The target was a DUF995 domain-containing protein from Alphaproteobacteria: MTIGKHLRGCALGAALLPGAVSAQTIITPEAFLDAAVGKTLTFYEIRSGGLVGTEQFLNRSVSVWREEGQGCVYGQITTPNGQICFLYDNDPDGIPVCWWPFLHEGRLMVRLASFAEGEIQEVRTMTERGLNCPGAPLS

The starting binder was a nanobody, numbered sequentially along its chain: QLQLVESGGGLVQAGGSMRLSCAASGSNINQLMGWHRQAPGKQRELVAAIFHHSAYYDDSVKGRFTISRDNTKNTVYLQMNSLKVEDTAVYYCARSQPSDPYEAVYWGQGTQVTVSS

Backbone model:
Amino acid sequence: MTIGKHLRGCALGAALLPGAVSAQTIITPEAFLDAAVGKTLTFYEIRSGGLVGTEQFLNRSVSVWREEGQGCVYGQITTPNGQICFLYDNDPDGIPVCWWPFLHEGRLMVRLASFAEGEIQEVRTMTERGLNCPGAPLS
Amino acid sequence: QLQLVESGGGLVQAGGSMRLSCAASGSNINQLMGWHRQAPGKQRELVAAIFHHSAYYDDSVKGRFTISRDNTKNTVYLQMNSLKVEDTAVYYCARSQPSDPYEAVYWGQGTQVTVSS
């Protein structure tokens, strides 16, 4: 009777599967905006699972952001060097926050561009319902 | 305009604990915030940084210090445990540019932390 260690050797072959499941696919800011514009997206931080905030993409250049317990903040969107960047009206230093967009297991993701191993956020919901922020500009 | 005011510093014995607070006004703290320190005769160095739910620590304090924030109070904290004489410094709250956590754009006035043997 063969000992279970030889059967466990077959399990080593099954380890080939985890690498394929964890692949990340870089996408362009344009592809991200194609999916996001006209929609409201919720962003969650991947390690903690915590809600970061909700962003309504009004057009390719303008968004509005809201965190729980805070009011709406309007952002200007730019797409330099493969990044998607947001400059919010409440930012006193005028420096945008930039992200690398990608897909992971079919989910829209962003990685903070300013850190090595920067924060990763995932989009969990995408709806056409707005944030009900007053006076949203339409260009 | 963004203002940062530190508090909570003082004298503590080695092995003790201390909590620093950084009250922000004029803007939220959701951008990259951090604590830096400057020991006598040394350059200012980043100790810890926080962005939303992500925190980063210098190796010299990892496991002993915890950075956190309370959005309802617009305040960033640095909990310092197992303090060493080498932790003696002026501690500064800072807001950094998003592309480089080591490059502060706004500074507080600083609070002295003195760890006695």

None of these binders was made or assayed, so all structures and binding effects are predictions.

## Variant 1: Arg95 to Thr

The binder's Arg95, in CDR3, rested against the target's Pro92. With Thr in its place, the variant ranked lower than the starting design, which remained the baseline. No reliable pose emerged, but Thr may have been too short to reach the target loop around Pro92.

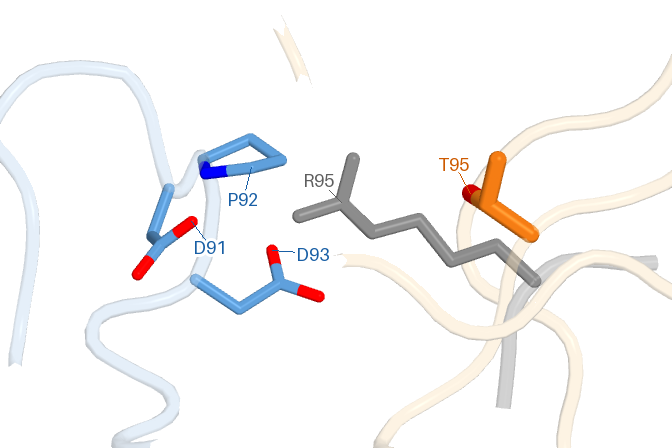
Arg95 to Thr, with the old side chain in gray, the new one in orange, and target residues Asp91, Pro92 and Asp93 in blue. In every panel, a dashed line is a polar contact in that particular model; a bond that most other predictions lack is treated as absent in the text.

## Variant 2: Ser54 to His, Ser99 to Tyr, Val105 to Lys

In CDR2, Ser54 hydrogen-bonded to the target's Glu119 through both backbone and side chain. In CDR3, Ser99 grazed target Ser114, and Val105 lay against target Asp93. The calculation strongly disfavored the three substitutions together and could not place the binder with confidence. Each added bulk, so crowding was plausible, but none could be blamed individually.

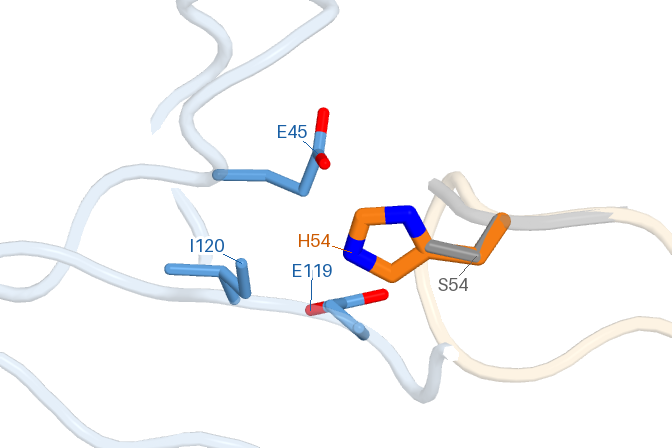
Ser54 to His, laid onto the baseline pose, near target Glu45, Glu119 and Ile120.

## Variant 3: Ser99 to Met, Asp100 to Thr, Pro101 to Ala

Of these consecutive CDR3 residues, Ser99 brushed target Ser114, Asp100 had no consistent partner, and Pro101 leaned on target Phe115. The variant underperformed badly in silico, and its pose was uncertain. Removing the rigid proline may have loosened the loop, although its effect could not be separated from the other two.

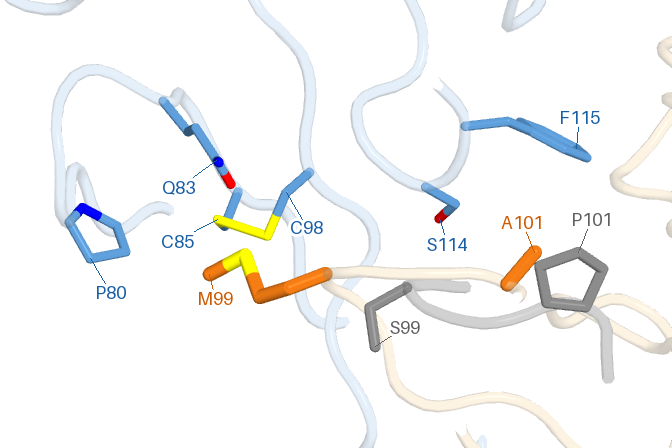
Ser99 to Met and Pro101 to Ala, with target residues including Ser114 and Phe115.

## Variant 4: Phe51 to Tyr

Phe51, in CDR2, sat on two hydrophobic strand residues of the target, Trp99 and Leu112. The Tyr variant ranked about level with the baseline and was not kept. Its ring held both contacts and also reached target Val97 and Phe115, while binder Gln31 gained a hydrogen bond to target Asp91. The patch apparently accepted either aromatic ring, with no net benefit from the extra contacts.

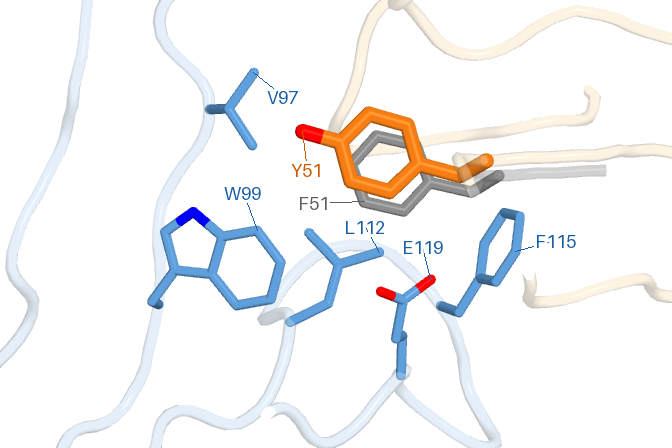
Phe51 to Tyr among target Val97, Trp99, Leu112 and Phe115.

## Variant 5: Phe51 to Ser

Here the ring that covered target Trp99 and Leu112 gave way to a small, polar side chain. The result was far inferior by the score. There was no dependable pose, but the contrast with Tyr suggested that this greasy patch needed a large ring to shield it from water.

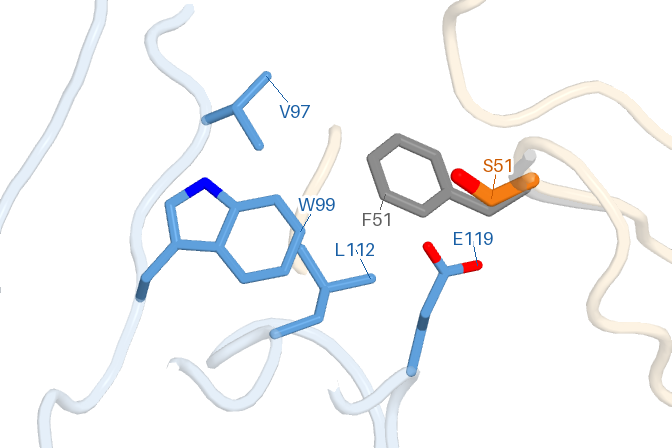
Phe51 to Ser, laid onto the baseline pose, beside target Val97, Trp99 and Leu112.

## Variant 6: His53 to Gly

His53, in CDR2, touched target Glu45, Gly50 and Val52. Its side chain hydrogen-bonded to the backbone of target Leu51, and its own backbone to target Glu119. Substituting Gly ranked far lower and left the binder's placement unresolved. Losing the side chain probably cost packing, and glycine's flexibility may also have unsettled the loop.

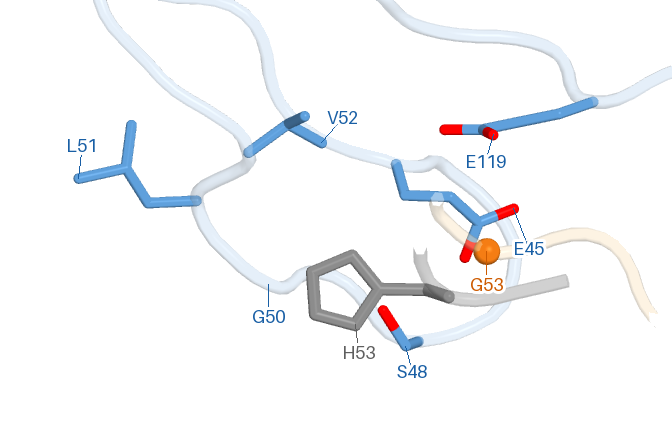
His53 to Gly, with target Glu45, Gly50, Leu51, Val52 and Glu119.

## Variant 7: Arg95 to Asp

This substitution shortened the CDR3 residue that met target Pro92 and reversed its charge. It was heavily disfavored by the calculation, with no trustworthy pose. Because the target's Asp91 and Asp93 flank Pro92, repulsion between carboxylates may explain why Asp fared worse than neutral Thr.

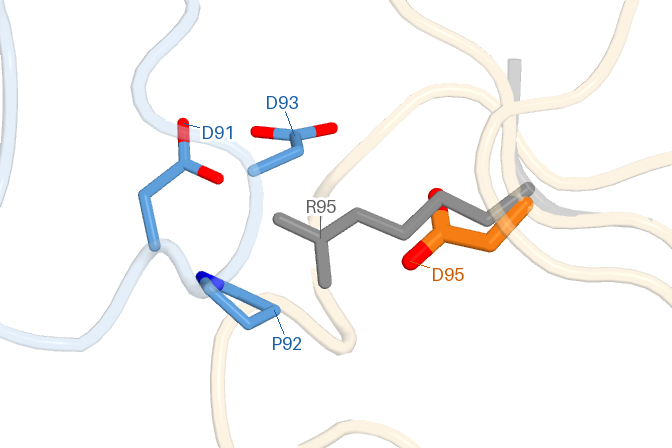
Arg95 to Asp, laid onto the baseline pose, near target Asp91, Pro92 and Asp93.

## Variant 8: Asp100 to Asn

Asp100, in CDR3, made no lasting contact with the target. Exchanging its charge for an amide left the ranking essentially unchanged, so the starting design was still the baseline. Asn100 skimmed target Phe115, and binder Ser99 gained a backbone-to-backbone hydrogen bond with that residue. The charge at position 100 seemed to matter little.

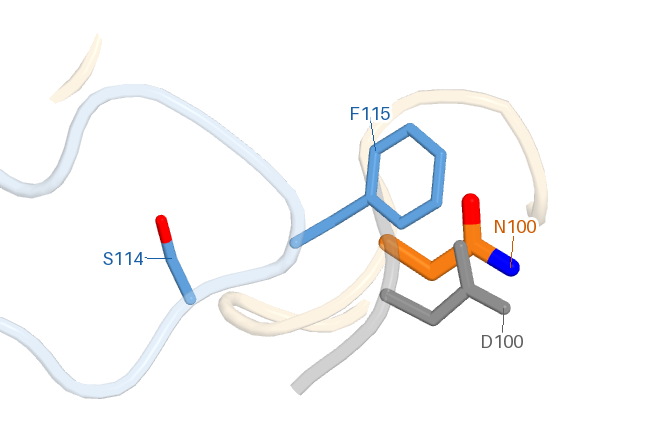
Asp100 to Asn, with target Ser114 and Phe115.

## Variant 9: Asn30 to Pro

Asn30, in CDR1, lay against the target's Glu67. The Pro variant outperformed the baseline in silico by a wide margin and replaced it.

Pro30 itself had no stable target contact. Instead, binder Asn28 now touched target Gly71 and hydrogen-bonded to its backbone, and the backbone of binder Ile29 bonded to target Gln70. Binder Tyr106 lost its contact with target Pro92. Proline restricts backbone geometry, so it probably helped by positioning its neighbors.

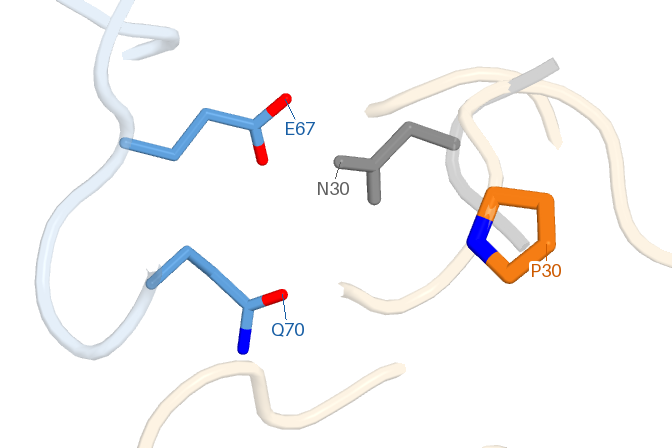
Asn30 to Pro, with target Glu67 and Gln70.

## Variant 10: Asn28 to Ile, Pro30 to Asn, His53 to Leu

In CDR1 of the new baseline, Asn28 contacted target Gln70 and Gly71, while Pro30 had no regular partner. In CDR2, His53 touched target Glu45 and Gly50 and still hydrogen-bonded to Leu51 and Glu119. The variant ranked higher, and all three substitutions were carried forward.

The pose shifted. Ile28 made no persistent contact, and the restored Asn30 now met target Trp65 and Tyr88. Leu53 fitted against target Glu45, Gly50 and Val52, keeping the backbone bond to Glu119. Binder Ser27 gained a hydrogen bond to target Asn90 and binder Arg95 reached target Ile95, while backbone bonds from binder Ile29 and Asn71 to target Gln70 disappeared. The gain may have come from the overall fit, and no single substitution could be credited.

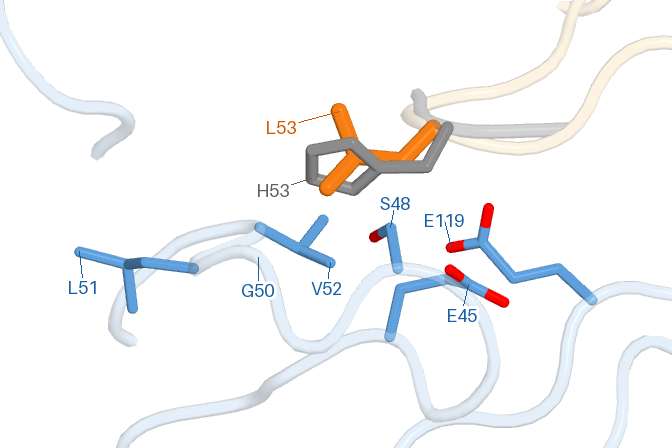
His53 to Leu, with target Glu45, Gly50, Val52 and Glu119.

## Variant 11: Tyr106 to Leu

Tyr106, at the end of CDR3, pressed against target Asp93 and hydrogen-bonded to it. Leu was neither favored nor disfavored, and Tyr stayed. The new side chain lacked a hydroxyl and only grazed Asp93, suggesting that the bond contributed little, perhaps because water could replace it.

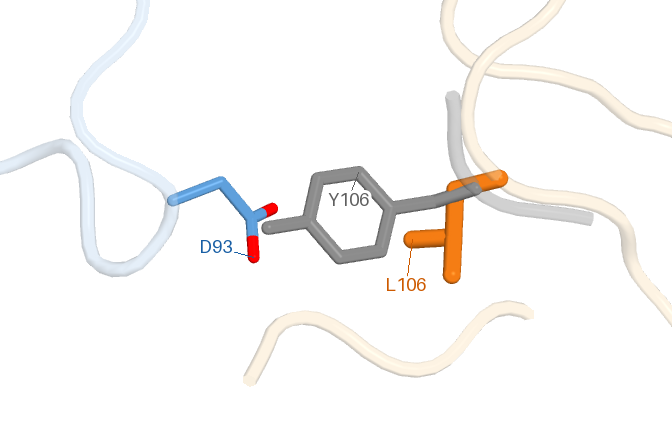
Tyr106 to Leu beside target Asp93.

## Variant 12: Gln97 to Tyr

Gln97, in CDR3, made only glancing contact with the target's Ile95. The Tyr variant was superior by the score and became the baseline. Its ring settled onto Ile95, probably covering that hydrophobic side chain better than the polar amide had. At the binder's N terminus, Gln1 gained a backbone hydrogen bond to target Asp93 and Leu2 met target Pro92, although binder Pro98 lost touch with target Val97.

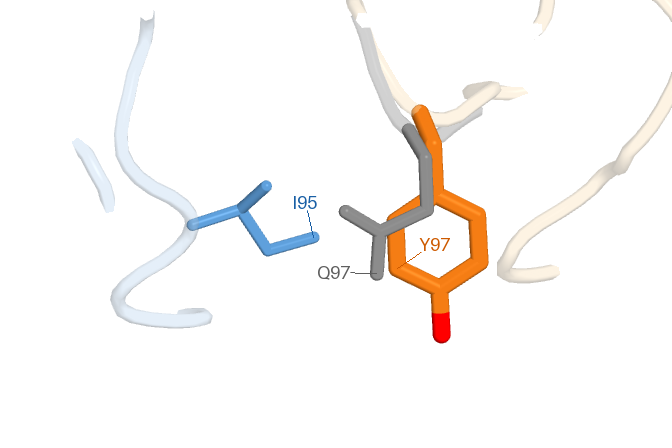
Gln97 to Tyr beside target Ile95.

## Variant 13: Leu53 to Lys

Leu53, in CDR2, lay across target Glu45, Gly50 and Val52, with its backbone bonded to Glu119. Lys performed about equally in silico and was not adopted. It preserved those contacts and added a hydrogen bond to the backbone of target Leu51. Its hydrocarbon stem could plausibly stand in for Leu, implying that packing mattered more here than charge.

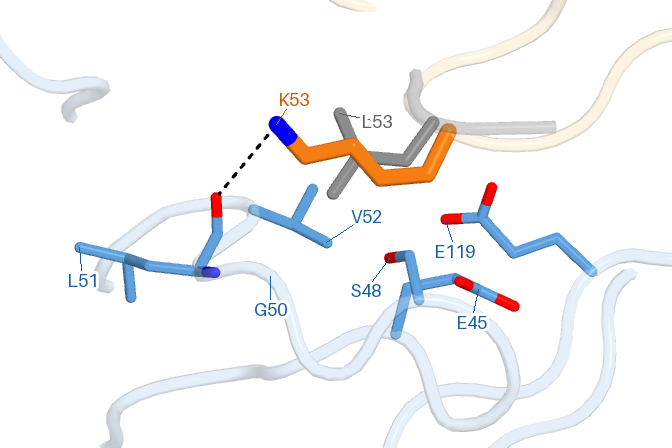
Leu53 to Lys, with target Glu45, Gly50, Leu51, Val52 and Glu119.

## Variant 14: Ser99 to Asp

By now Ser99, in CDR3, hydrogen-bonded through its backbone to target Ser114 and Phe115. With Asp the ranking hardly moved, and Ser was retained. Both bonds survived, which likely explained the tolerance, since neither used the binder's side chain. New contacts from binder Phe51 and His52 to target Glu119 brought no evident advantage.

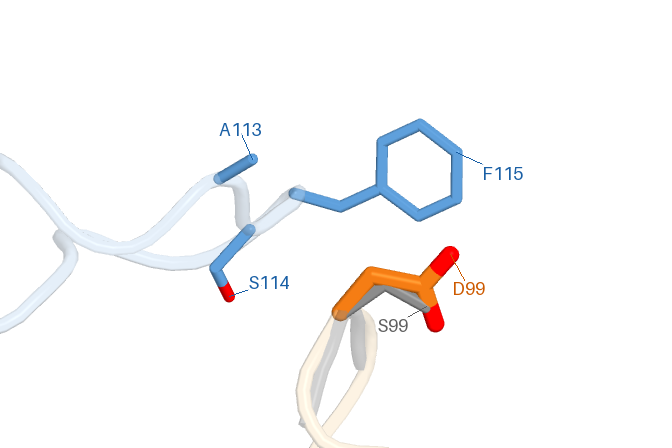
Ser99 to Asp, with target Ala113, Ser114 and Phe115.

## Variant 15: Arg95 to Asn

In this baseline, Arg95 of CDR3 formed salt bridges with target Asp91 and Asp93 and rested on target Ile95. The Asn variant ranked far lower, so Arg stayed.

Asn95 held no steady contact. Binder Gln1 and Leu2 lost their contacts with the same target loop, and binder Leu53 lost its backbone bond to target Glu119, although binder His52 gained contacts with target Trp99 and Glu119. Together with Thr and Asp, this result suggested that the position needed length, positive charge or both.

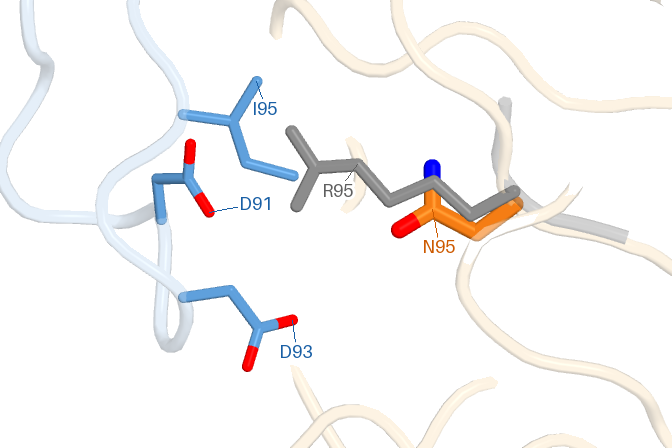
Arg95 to Asn, with target Asp91, Asp93 and Ile95.

## The final design

Variant 12 was the best overall and ranked far higher than the starting design. It differed by Asn28 to Ile, His53 to Leu and Gln97 to Tyr, and its interface was predicted with confidence.

Its sequence was: QLQLVESGGGLVQAGGSMRLSCAASGSIINQLMGWHRQAPGKQRELVAAIFHLSAYYDDSVKGRFTISRDNTKNTVYLQMNSLKVEDTAVYYCARSYPSDPYEAVYWGQGTQVTVSS

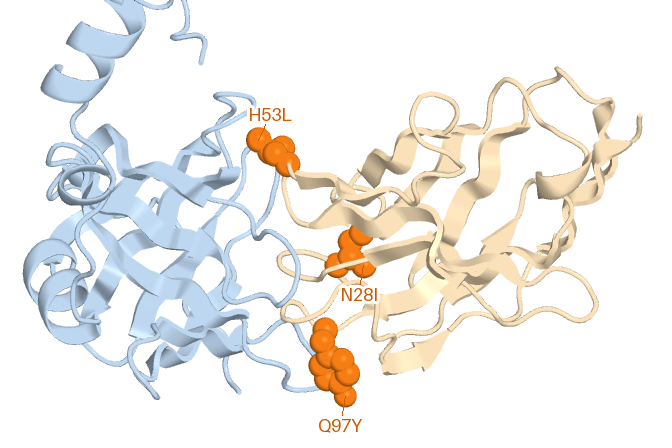
The final complex, with the target in pale blue, the binder in pale orange, and side chains that differ from the start as orange spheres.

The predictions favored a binder with a long, positive Arg at position 95, facing the target's acidic Asp91 and Asp93. They also favored aromatic rings on the hydrophobic surfaces: Phe or Tyr at 51 over target Trp99 and Leu112, and Tyr at 97 over target Ile95. Position 53 called for a side chain large enough to lie along target Glu45, Gly50 and Val52, with Leu and Lys serving about equally. Binder Ser54 kept its hydrogen bonds to target Glu119, though it was never varied alone, and CDR1 appeared to contribute through its overall shape.

The calculations tolerated Asp at binder position 99, Asn at 100 and Leu at 106. The choices they argued against were a short neutral or acidic residue at 95, a small polar residue at 51, and removal of the side chain at 53.